# Editing a minibinder against very short patch repair endonuclease

Target, very short patch repair endonuclease from *Chryseolinea soli*: MDTVTKEKRSWMMSRVGPKNTAPERILSRLLRKNKIRYRKHLKSLPGTPDFTLSELRTVIFVHGCFWHGHKNCKYYKLPDTNSVFWKQKVEANRLRDRTKSRVLKKAGWRVVTVWQCQLRKSEFLDKLFTKLTSE

Starting binder: GIPVREVQLNLPREDLVNFLMKNFGFSEGVAEDVLDSIMDVLARDKDRKGFNDRLADAKSDKEVLAIIFELIILIFEREARR

This is the structural model for those sequences.
């Protein structure tokens, strides 16, 4: 009988919010502040880009660093155990990412990848905006 | 002690990060990234028989780990379907 432990586990899981919750909200805020129109998760495009900026002919993918294998990033180190399993999962995502990017570029889209760790840096946000509007 | 549902304090994120590091062999940075992704899924889970209910009903750390592993696999599969 461990009712208190069960309730504590449930409460812990429901009460802990992500430290960097909604990296997409950070980017949404940047785009809205600069009056850039966008659609989120447009399913009619390959890969369902997180943001589609039609007026700039640009799509943005916001990638979790572990999930998509952001090389040389502290948020991407294969675990010590089952490393082959994790590597296979991450590499499959990387292959799909390259394929989707190629298809979108062929269709005339500029493809911008933003890693979640980059959204934690204010200087990156300034550089991102400059890149988006320079063309 | 006081039932946790009556407390408005944040639970120590560090305990969950350490749990992931210990049980999956994640580095601290990976554990933080994985935890953020898991919490995002749980926050949007509106299915009553979804992961939130299963975590609430778990009777051991082993069951919690199994559910967390399923969540991690779901996140990979979700990315594969995009």
């Amino acid at each position: 009988m461990d009712t208190v432990t069960k309730e504590k586990r449930s409460w812990m899981m429901s009460r802990v919010g992500p430290k960097n919750t909604a990296p997409e909200r950070i980017l949404s805020r940047l785009l809205r502040k600069n009056k850039i129109r966008y659609r989120k998760h447009l399913k009619s495009l390959p890969g369902t880009p997180d943001f589609t900026l039609s007026e700039l002919r640009t799509v943005i993918f916001v990638h979790g660093c572990f999930w998509h294998g952001h090389k040389n990033c502290k948020y991407y180190k294969l675990p010590d155990t089952n490393s082959v399993f994790w590597k296979q999962k991450v590499e499959a995502n990387r292959l799909r990412d390259r394929t989707k990017s190629r298809v979108l570029k062929k269709a005339g889209w500029r493809v911008v990848t933003v890693w979640q760790c980059q959204l934690r840096k204010s200087e990156f946000l300034d550089k991102l905006f400059t890149k988006l509007t320079s063309e | 002690g006081i039932p946790v549902r009556e407390v408005q304090l944040n639970l120590p994120r560090e305990d969950l990060v350490n749990f992931l590091m210990k049980n999956f062999g994640f580095s601290e940075g990976v554990a933080e990234d994985v935890l953020d992704s898991i919490m995002d899924v749980l926050a949007r889970d509106k299915d009553r028989k979804g992961f939130n209910d299963r975590l609430a009903d778990a009777k051991s750390d082993k069951e919690v780990l199994a559910i967390i592993f399923e969540l991690i696999i779901l996140i990979f599969e979700r990315e594969a379907r995009r």

All structures and binding effects described here were predicted by computer rather than measured.

## Design 1

With binder edits Arg54 to Met, Glu70 to Thr and Phe76 to Asn, predicted affinity rose, and all three were kept. Met54 in helix 3 and Thr70 in helix 4 replaced charged residues that lacked steady contacts, and both reached target Met12, plausibly suiting its nonpolar side chain. Asn76, also in helix 4, retained target Trp67 and Trp86, gave up phenylalanine's other contacts and hydrogen-bonded to target Asn93. The binding pose also shifted, so no single edit could be credited.

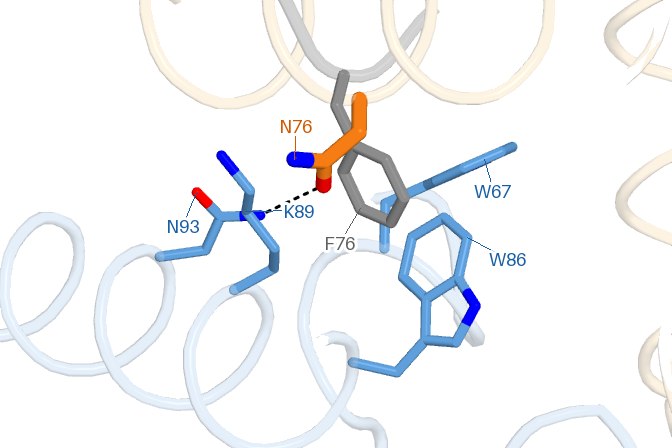
Phe76 to Asn near target Trp67, Trp86 and Asn93, with the old binder overlaid on the new pose (old side chain gray, new orange, target blue). Each close-up shows one of several predicted models, with close polar atoms joined by dashes; the text goes by what most predictions agree on, which may be fewer bonds.

## Design 2

Gly25 to Ser, Asp40 to Glu and Arg81 to Leu scored far below the best design so far. Loop residue 25 traded a backbone hydrogen bond with target Asp80 for one with Thr81; glycine may allow a loop shape that other residues resist. In helix 2, Glu40 kept the salt bridge to target Arg25 but lost Thr21. Position 81 remained peripheral.

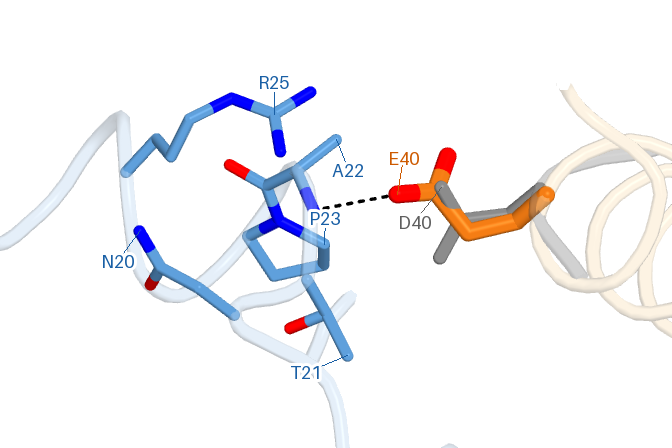
Asp40 to Glu beside target Thr21, Ala22 and Arg25.

## Design 3

Predicted affinity held about level with Ser27 to Ile, Glu32 to Asp and Asp33 to Glu, which were not kept. In helix 2, the longer Glu33 reached target Gly64, Cys65 and Gln116, but binder Val30 lost target Tyr76 and Lys77, perhaps offsetting this. Loop residue 27 still touched target Lys77, and position 32 lost only a marginal contact.

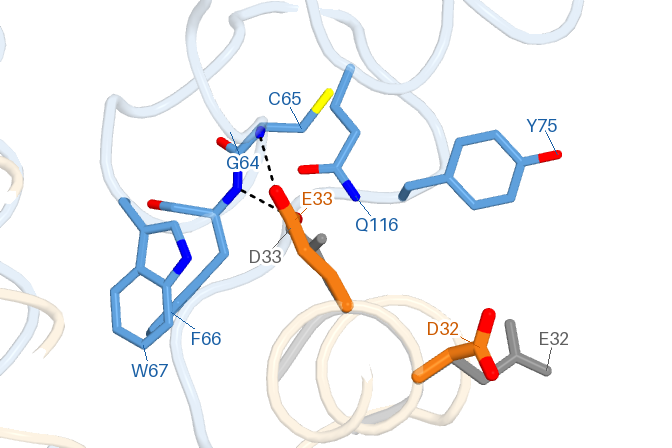
Asp33 to Glu and Glu32 to Asp near target Cys65, Phe66, Tyr75 and Gln116.

## Design 4

Combining Asp33 to His, Val41 to Ile and Ile73 to Thr gave a better-ranking design, which became the best design so far. His33 lay against target Phe66, Trp67 and Tyr75 and hydrogen-bonded to Gln116 and the Cys65 backbone; this aromatic patch may suit a ring better than a short acid. Ile41 in helix 2 added a backbone hydrogen bond to target Lys19, while Thr73 in helix 4 kept target Phe85 but lost Trp86.

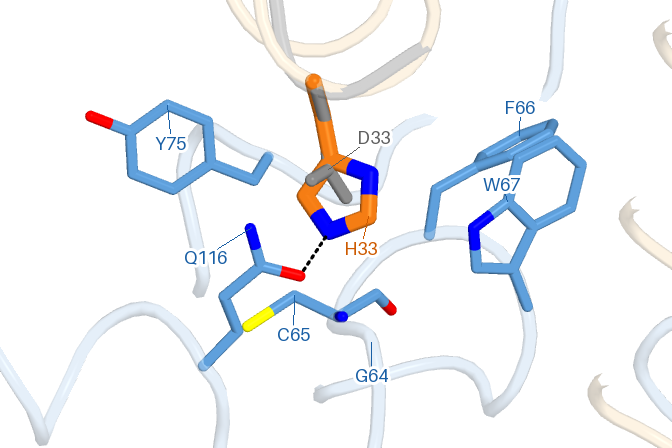
Asp33 to His among target Cys65, Phe66, Trp67, Tyr75 and Gln116.

## Design 5

Leu42 to Ile, Thr70 to Phe and Arg82 to Gln ranked about the same and were not kept. Ile42 in helix 2 lost target Trp11 and Arg15, whereas the larger Phe70 added Arg9 and Met13. At the binder's end, Gln82 exchanged salt bridges to target Glu24 and Asp50 for a hydrogen bond to His68. Gains and losses may have cancelled.

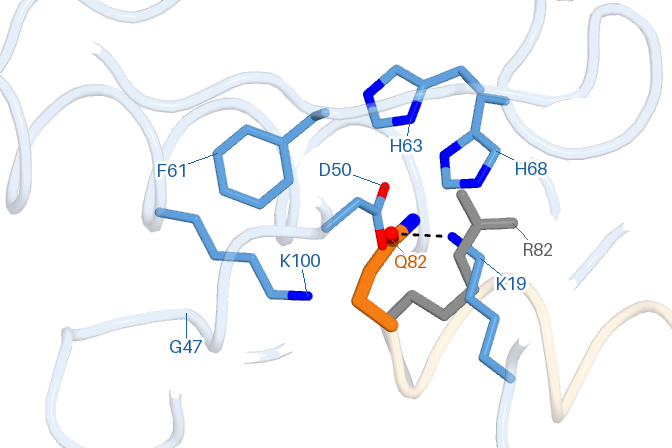
Arg82 to Gln near target Lys19, Asp50 and His68.

## Design 6

After Leu71 to Lys, Arg78 to Glu and Glu79 to Lys, predicted affinity fell sharply. The complex could not be modelled reliably, so the new contacts were unknown. Previously, these helix 4 positions had met target Met12, the backbone from Val16 to Lys19, and His68, respectively. Placing a charge at a nonpolar contact while reversing two others probably disrupted this face.

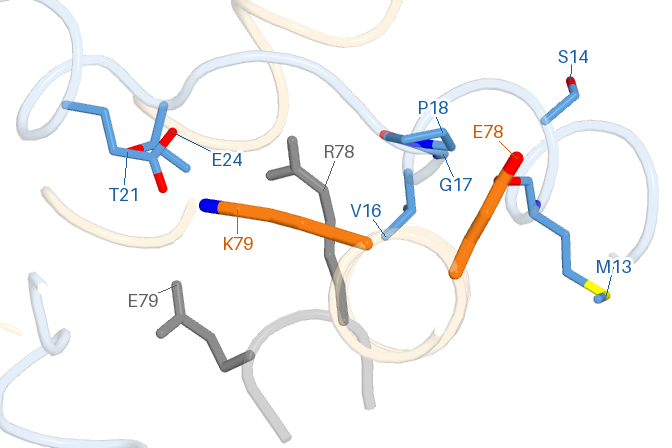
Arg78 to Glu and Glu79 to Lys, overlaid on the earlier pose near target Val16, Gly17 and Pro18.

## Design 7

The design with His33 to Tyr, Val34 to Met and Glu79 to Met ranked far worse. Tyr33 and Met34 preserved their predecessors' contacts in helix 2, though their bulk may have been awkward. Met79 could hydrogen-bond to target His68 only through its backbone, suggesting that the missing carboxylate mattered.

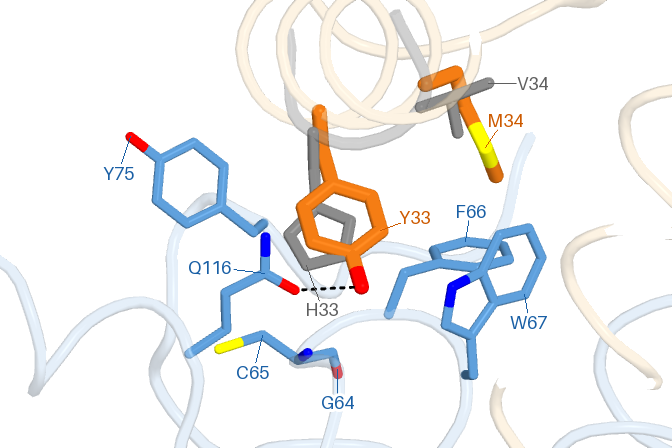
His33 to Tyr and Val34 to Met against target Phe66, Trp67 and Tyr75.

## Design 8

Lys62 to Ile and Ala66 to Ser left predicted affinity essentially unchanged and were not kept. Both helix 4 positions had only grazed the target's N-terminus. Ser66 gained a hydrogen bond to target Thr3, but such bonds at an interface's edge often add little because water competes for them.

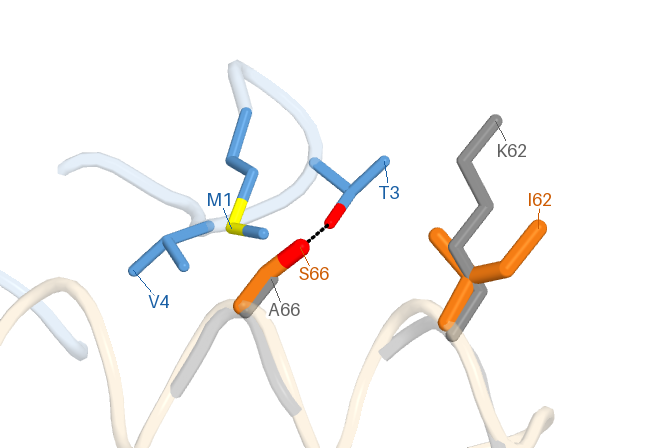
Ala66 to Ser and Lys62 to Ile near target Thr3 and Val4.

## Design 9

Lys62 to Arg with Glu63 to Met scored level with the best design so far, which was retained. Arg62 touched target Asp2, and neighbouring Met63 gave up a salt bridge to target Lys8. This end of helix 4 appeared tolerant.

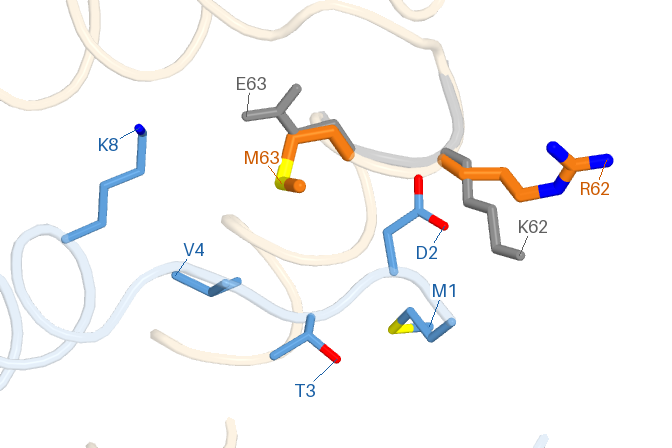
Glu63 to Met and Lys62 to Arg near target Asp2 and Lys8.

## Design 10

With Val34 to Thr, Asp57 to Glu and Ile72 to Val, predicted affinity fell steeply. Val34 had rested against target Phe66 and Trp67, and Ile72, in helix 4, against target Trp67 and Trp86. Their replacements merely brushed Trp67, suggesting that a more polar or shorter side chain covered these rings poorly. Position 57 in helix 3 stayed marginal.

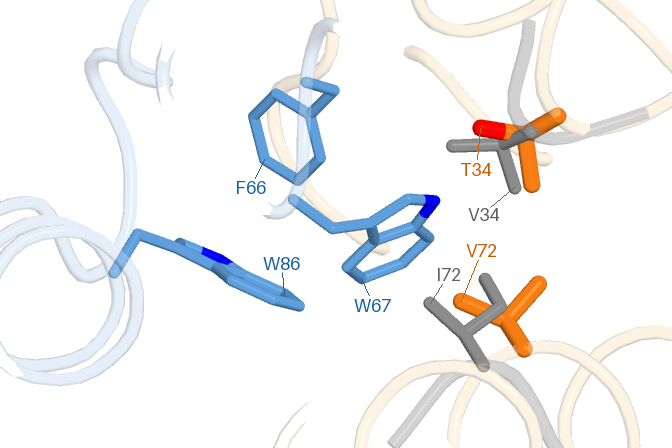
Val34 to Thr and Ile72 to Val beside target Phe66, Trp67 and Trp86.

## Design 11

His33 to Leu and Leu42 to Phe raised predicted affinity, making this the best design so far. Leu33 lost histidine's hydrogen bonds yet still nestled against target Phe66, Trp67 and Tyr75, so nonpolar contact seemed sufficient there. Phe42 kept target Trp11 and Arg15, both plausible partners for an aromatic ring. Elsewhere, binder Asp36 regained a salt bridge to target Arg120.

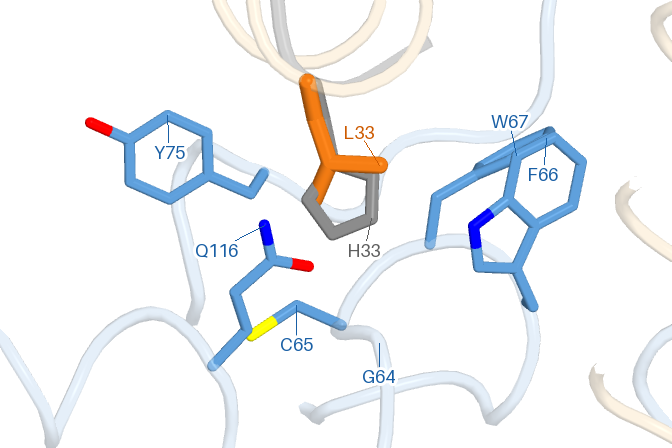
His33 to Leu among target Phe66, Trp67, Tyr75 and Gln116.

## Design 12

Phe26 to Leu, Asp40 to Thr and Arg78 to Glu together ranked far worse. Loop residue 26 still touched target Pro79, but Thr40 lost the salt bridge to target Arg25 and the hydrogen bond to Ala22. Glu78 lost arginine's bond to the target Val16 backbone, probably because a carboxylate has no hydrogen to donate.

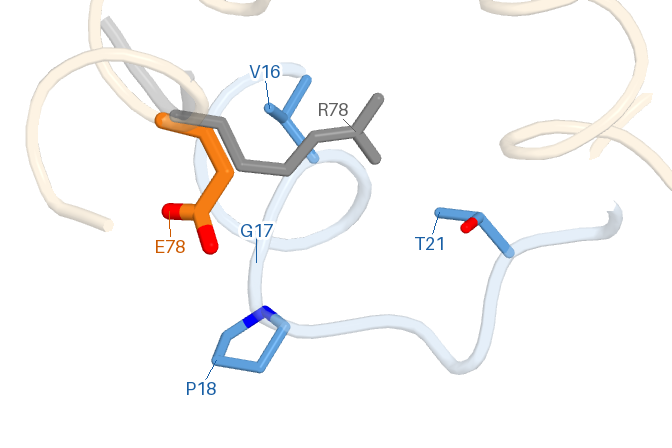
Arg78 to Glu along target Val16, Gly17, Pro18 and Thr21.

## Design 13

Predicted affinity fell with Asp36 to Pro, Phe51 to Ile and Ile67 to Leu. Pro36 removed the salt bridge to target Arg120 and may have distorted helix 2, where binder Asp40 lost target Ala22. The smaller Ile51 in helix 3 lost target Met12, although Leu67 in helix 4 still reached it.

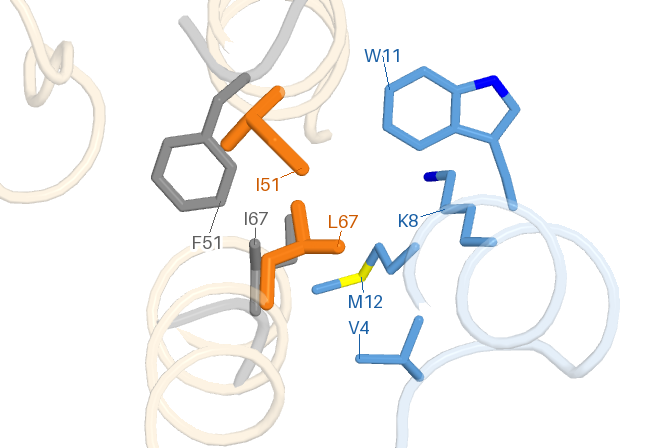
Phe51 to Ile and Ile67 to Leu near target Trp11 and Met12.

## Design 14

Ile67 to Val and Asn76 to Met made little difference to the ranking and were not kept. Val67 still met target Met12. Met76 exchanged the hydrogen bond to target Asn93 for contacts with Phe66 and Lys89, apparently an even trade.

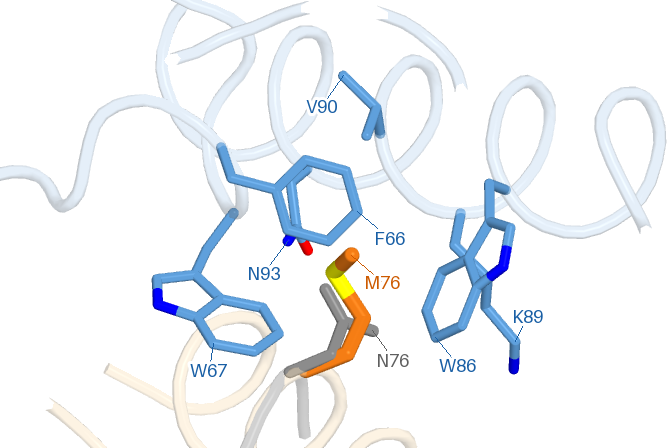
Asn76 to Met near target Phe66, Trp67, Trp86, Lys89 and Asn93.

## Design 15

Leu33 to Ala, Ile67 to Val and Leu74 to Glu scored below the best design so far. Ala33 touched only target Tyr75, and Glu74 in helix 4 lost target Met12 while bringing a charge beside Met13. Since Val67 had appeared in Design 14 without a net cost, these two losses were the likelier causes.

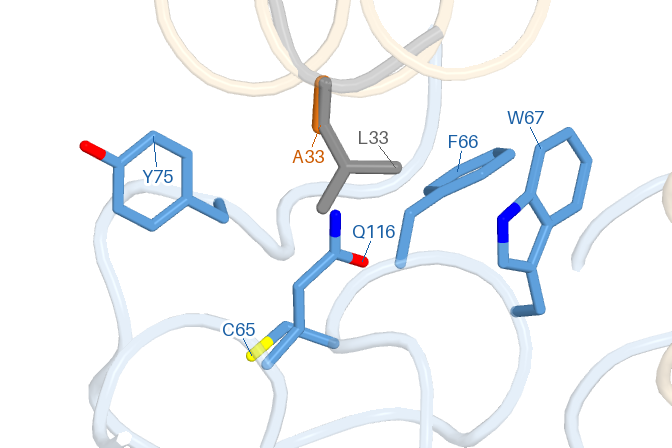
Leu33 to Ala beside target Phe66, Trp67 and Tyr75.

## Design 16

A design carrying Asp40 to Asn, Phe51 to Trp and Met54 to Tyr ranked worse. Neutral Asn40 lost the salt bridge to target Arg25, and Trp51, perhaps too bulky, lost target Trp11 and Met12. New contacts from Tyr54 to target Arg15 and the Met12 backbone apparently did not compensate.

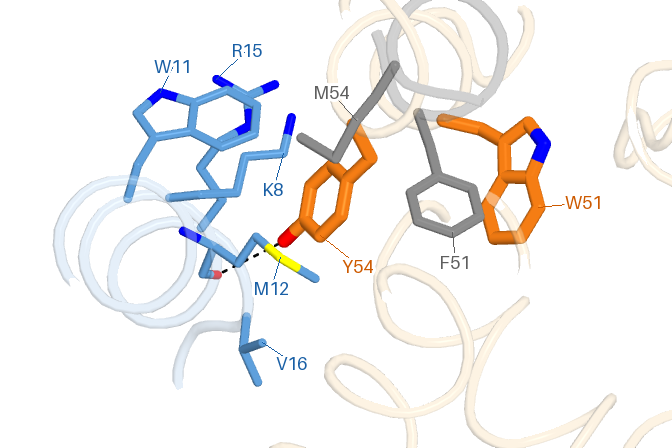
Met54 to Tyr and Phe51 to Trp near target Trp11, Met12 and Arg15.

## Design 17

Phe24 to Trp and Ile72 to Met lowered predicted affinity. Trp24 in helix 1 took over the backbone bond from binder Gly25 to target Asp80, while Met72 added target Phe66 as binder Leu33 lost it. These exchanges did not clearly explain the decline.

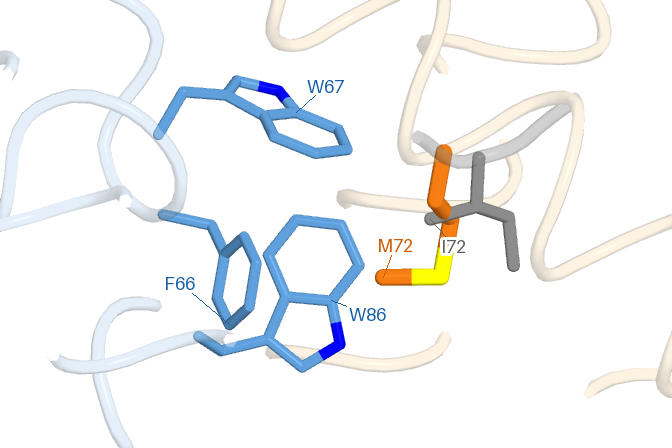
Ile72 to Met among target Phe66, Trp67 and Trp86.

## Design 18

Gly25 to Arg, Phe42 to Glu and Glu79 to Asp scored far below the best design so far. Arg25 of the binder formed a salt bridge with target Asp80 but lost glycine's backbone bond. Glu42 lost target Trp11 and Arg15. Asp79 no longer bonded to target His68 or Gly64, suggesting that length mattered as well as charge.

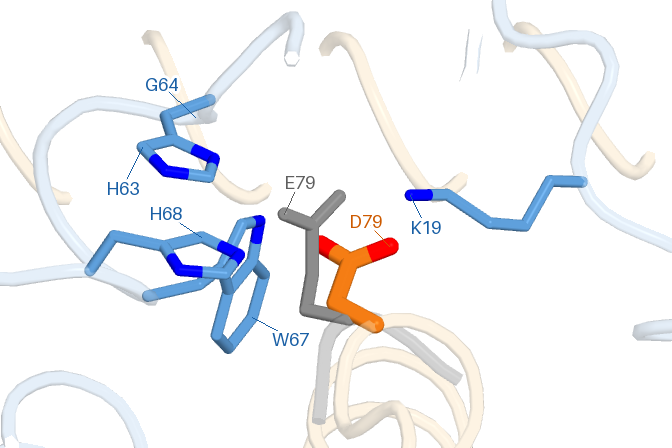
Glu79 to Asp near target Gly64, Trp67 and His68.

## Design 19

With Gly29 to Ala, Ala66 to Glu and Phe69 to Leu, predicted affinity fell substantially. Leu69 in helix 4 lost target Phe85 and Trp86, probably a costly loss of aromatic contact. Glu66 hydrogen-bonded to target Thr3 but sat near the like-charged Asp2. Ala29 in helix 2 pressed against target Lys74 and Tyr75, while binder Leu33 lost target Cys65 and Phe66.

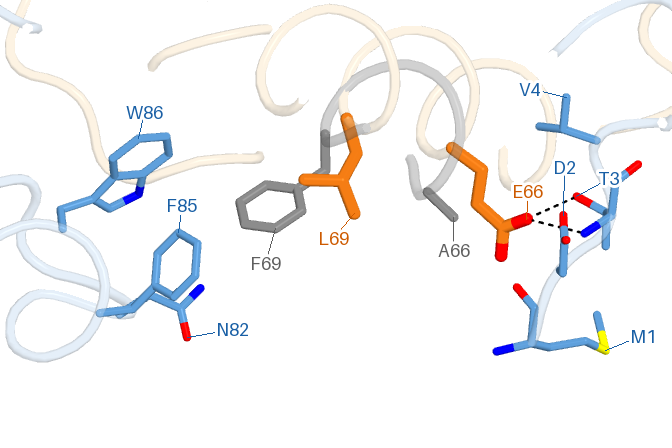
Ala66 to Glu and Phe69 to Leu near target Asp2, Thr3, Phe85 and Trp86.

## The best design and what the target favors

Design 11 was best overall and ranked far better than the start, with a confidently predicted interface. It carried Leu33, Ile41, Phe42, Met54, Thr70, Thr73 and Asn76.

Final binder: GIPVREVQLNLPREDLVNFLMKNFGFSEGVAELVLDSIMDIFARDKDRKGFNDMLADAKSDKEVLAIIFTLITLINEREARR

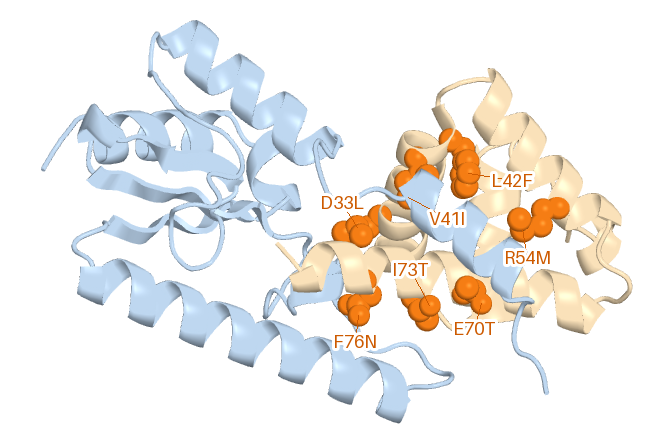
The final complex, with the target pale blue, the binder pale orange and side chains that differ from the start as orange spheres.

Because edits always came in groups, preferences at single positions remained inferences. The predictions favored covering two nonpolar target patches. Binder Leu33, Val34, Phe69 and Ile72 covered the aromatic patch spanning target Phe66, Trp67, Tyr75, Phe85 and Trp86, where position 76 accepted Asn or Met. Binder Phe42, Phe51, Met54 and Leu74 covered the target helix bearing Trp11 and Met12.

Around these patches, the predictions favored binder Asp40 facing target Arg25, Arg78 reaching the target Val16 backbone, Glu79 reaching target His68, and glycine at binder position 25. Binder positions 62 and 63 were tolerant. The predictions disfavored shrinking or charging the main nonpolar contacts, tryptophan at position 51, proline within helix 2, and altering the charge or reach of those polar anchors.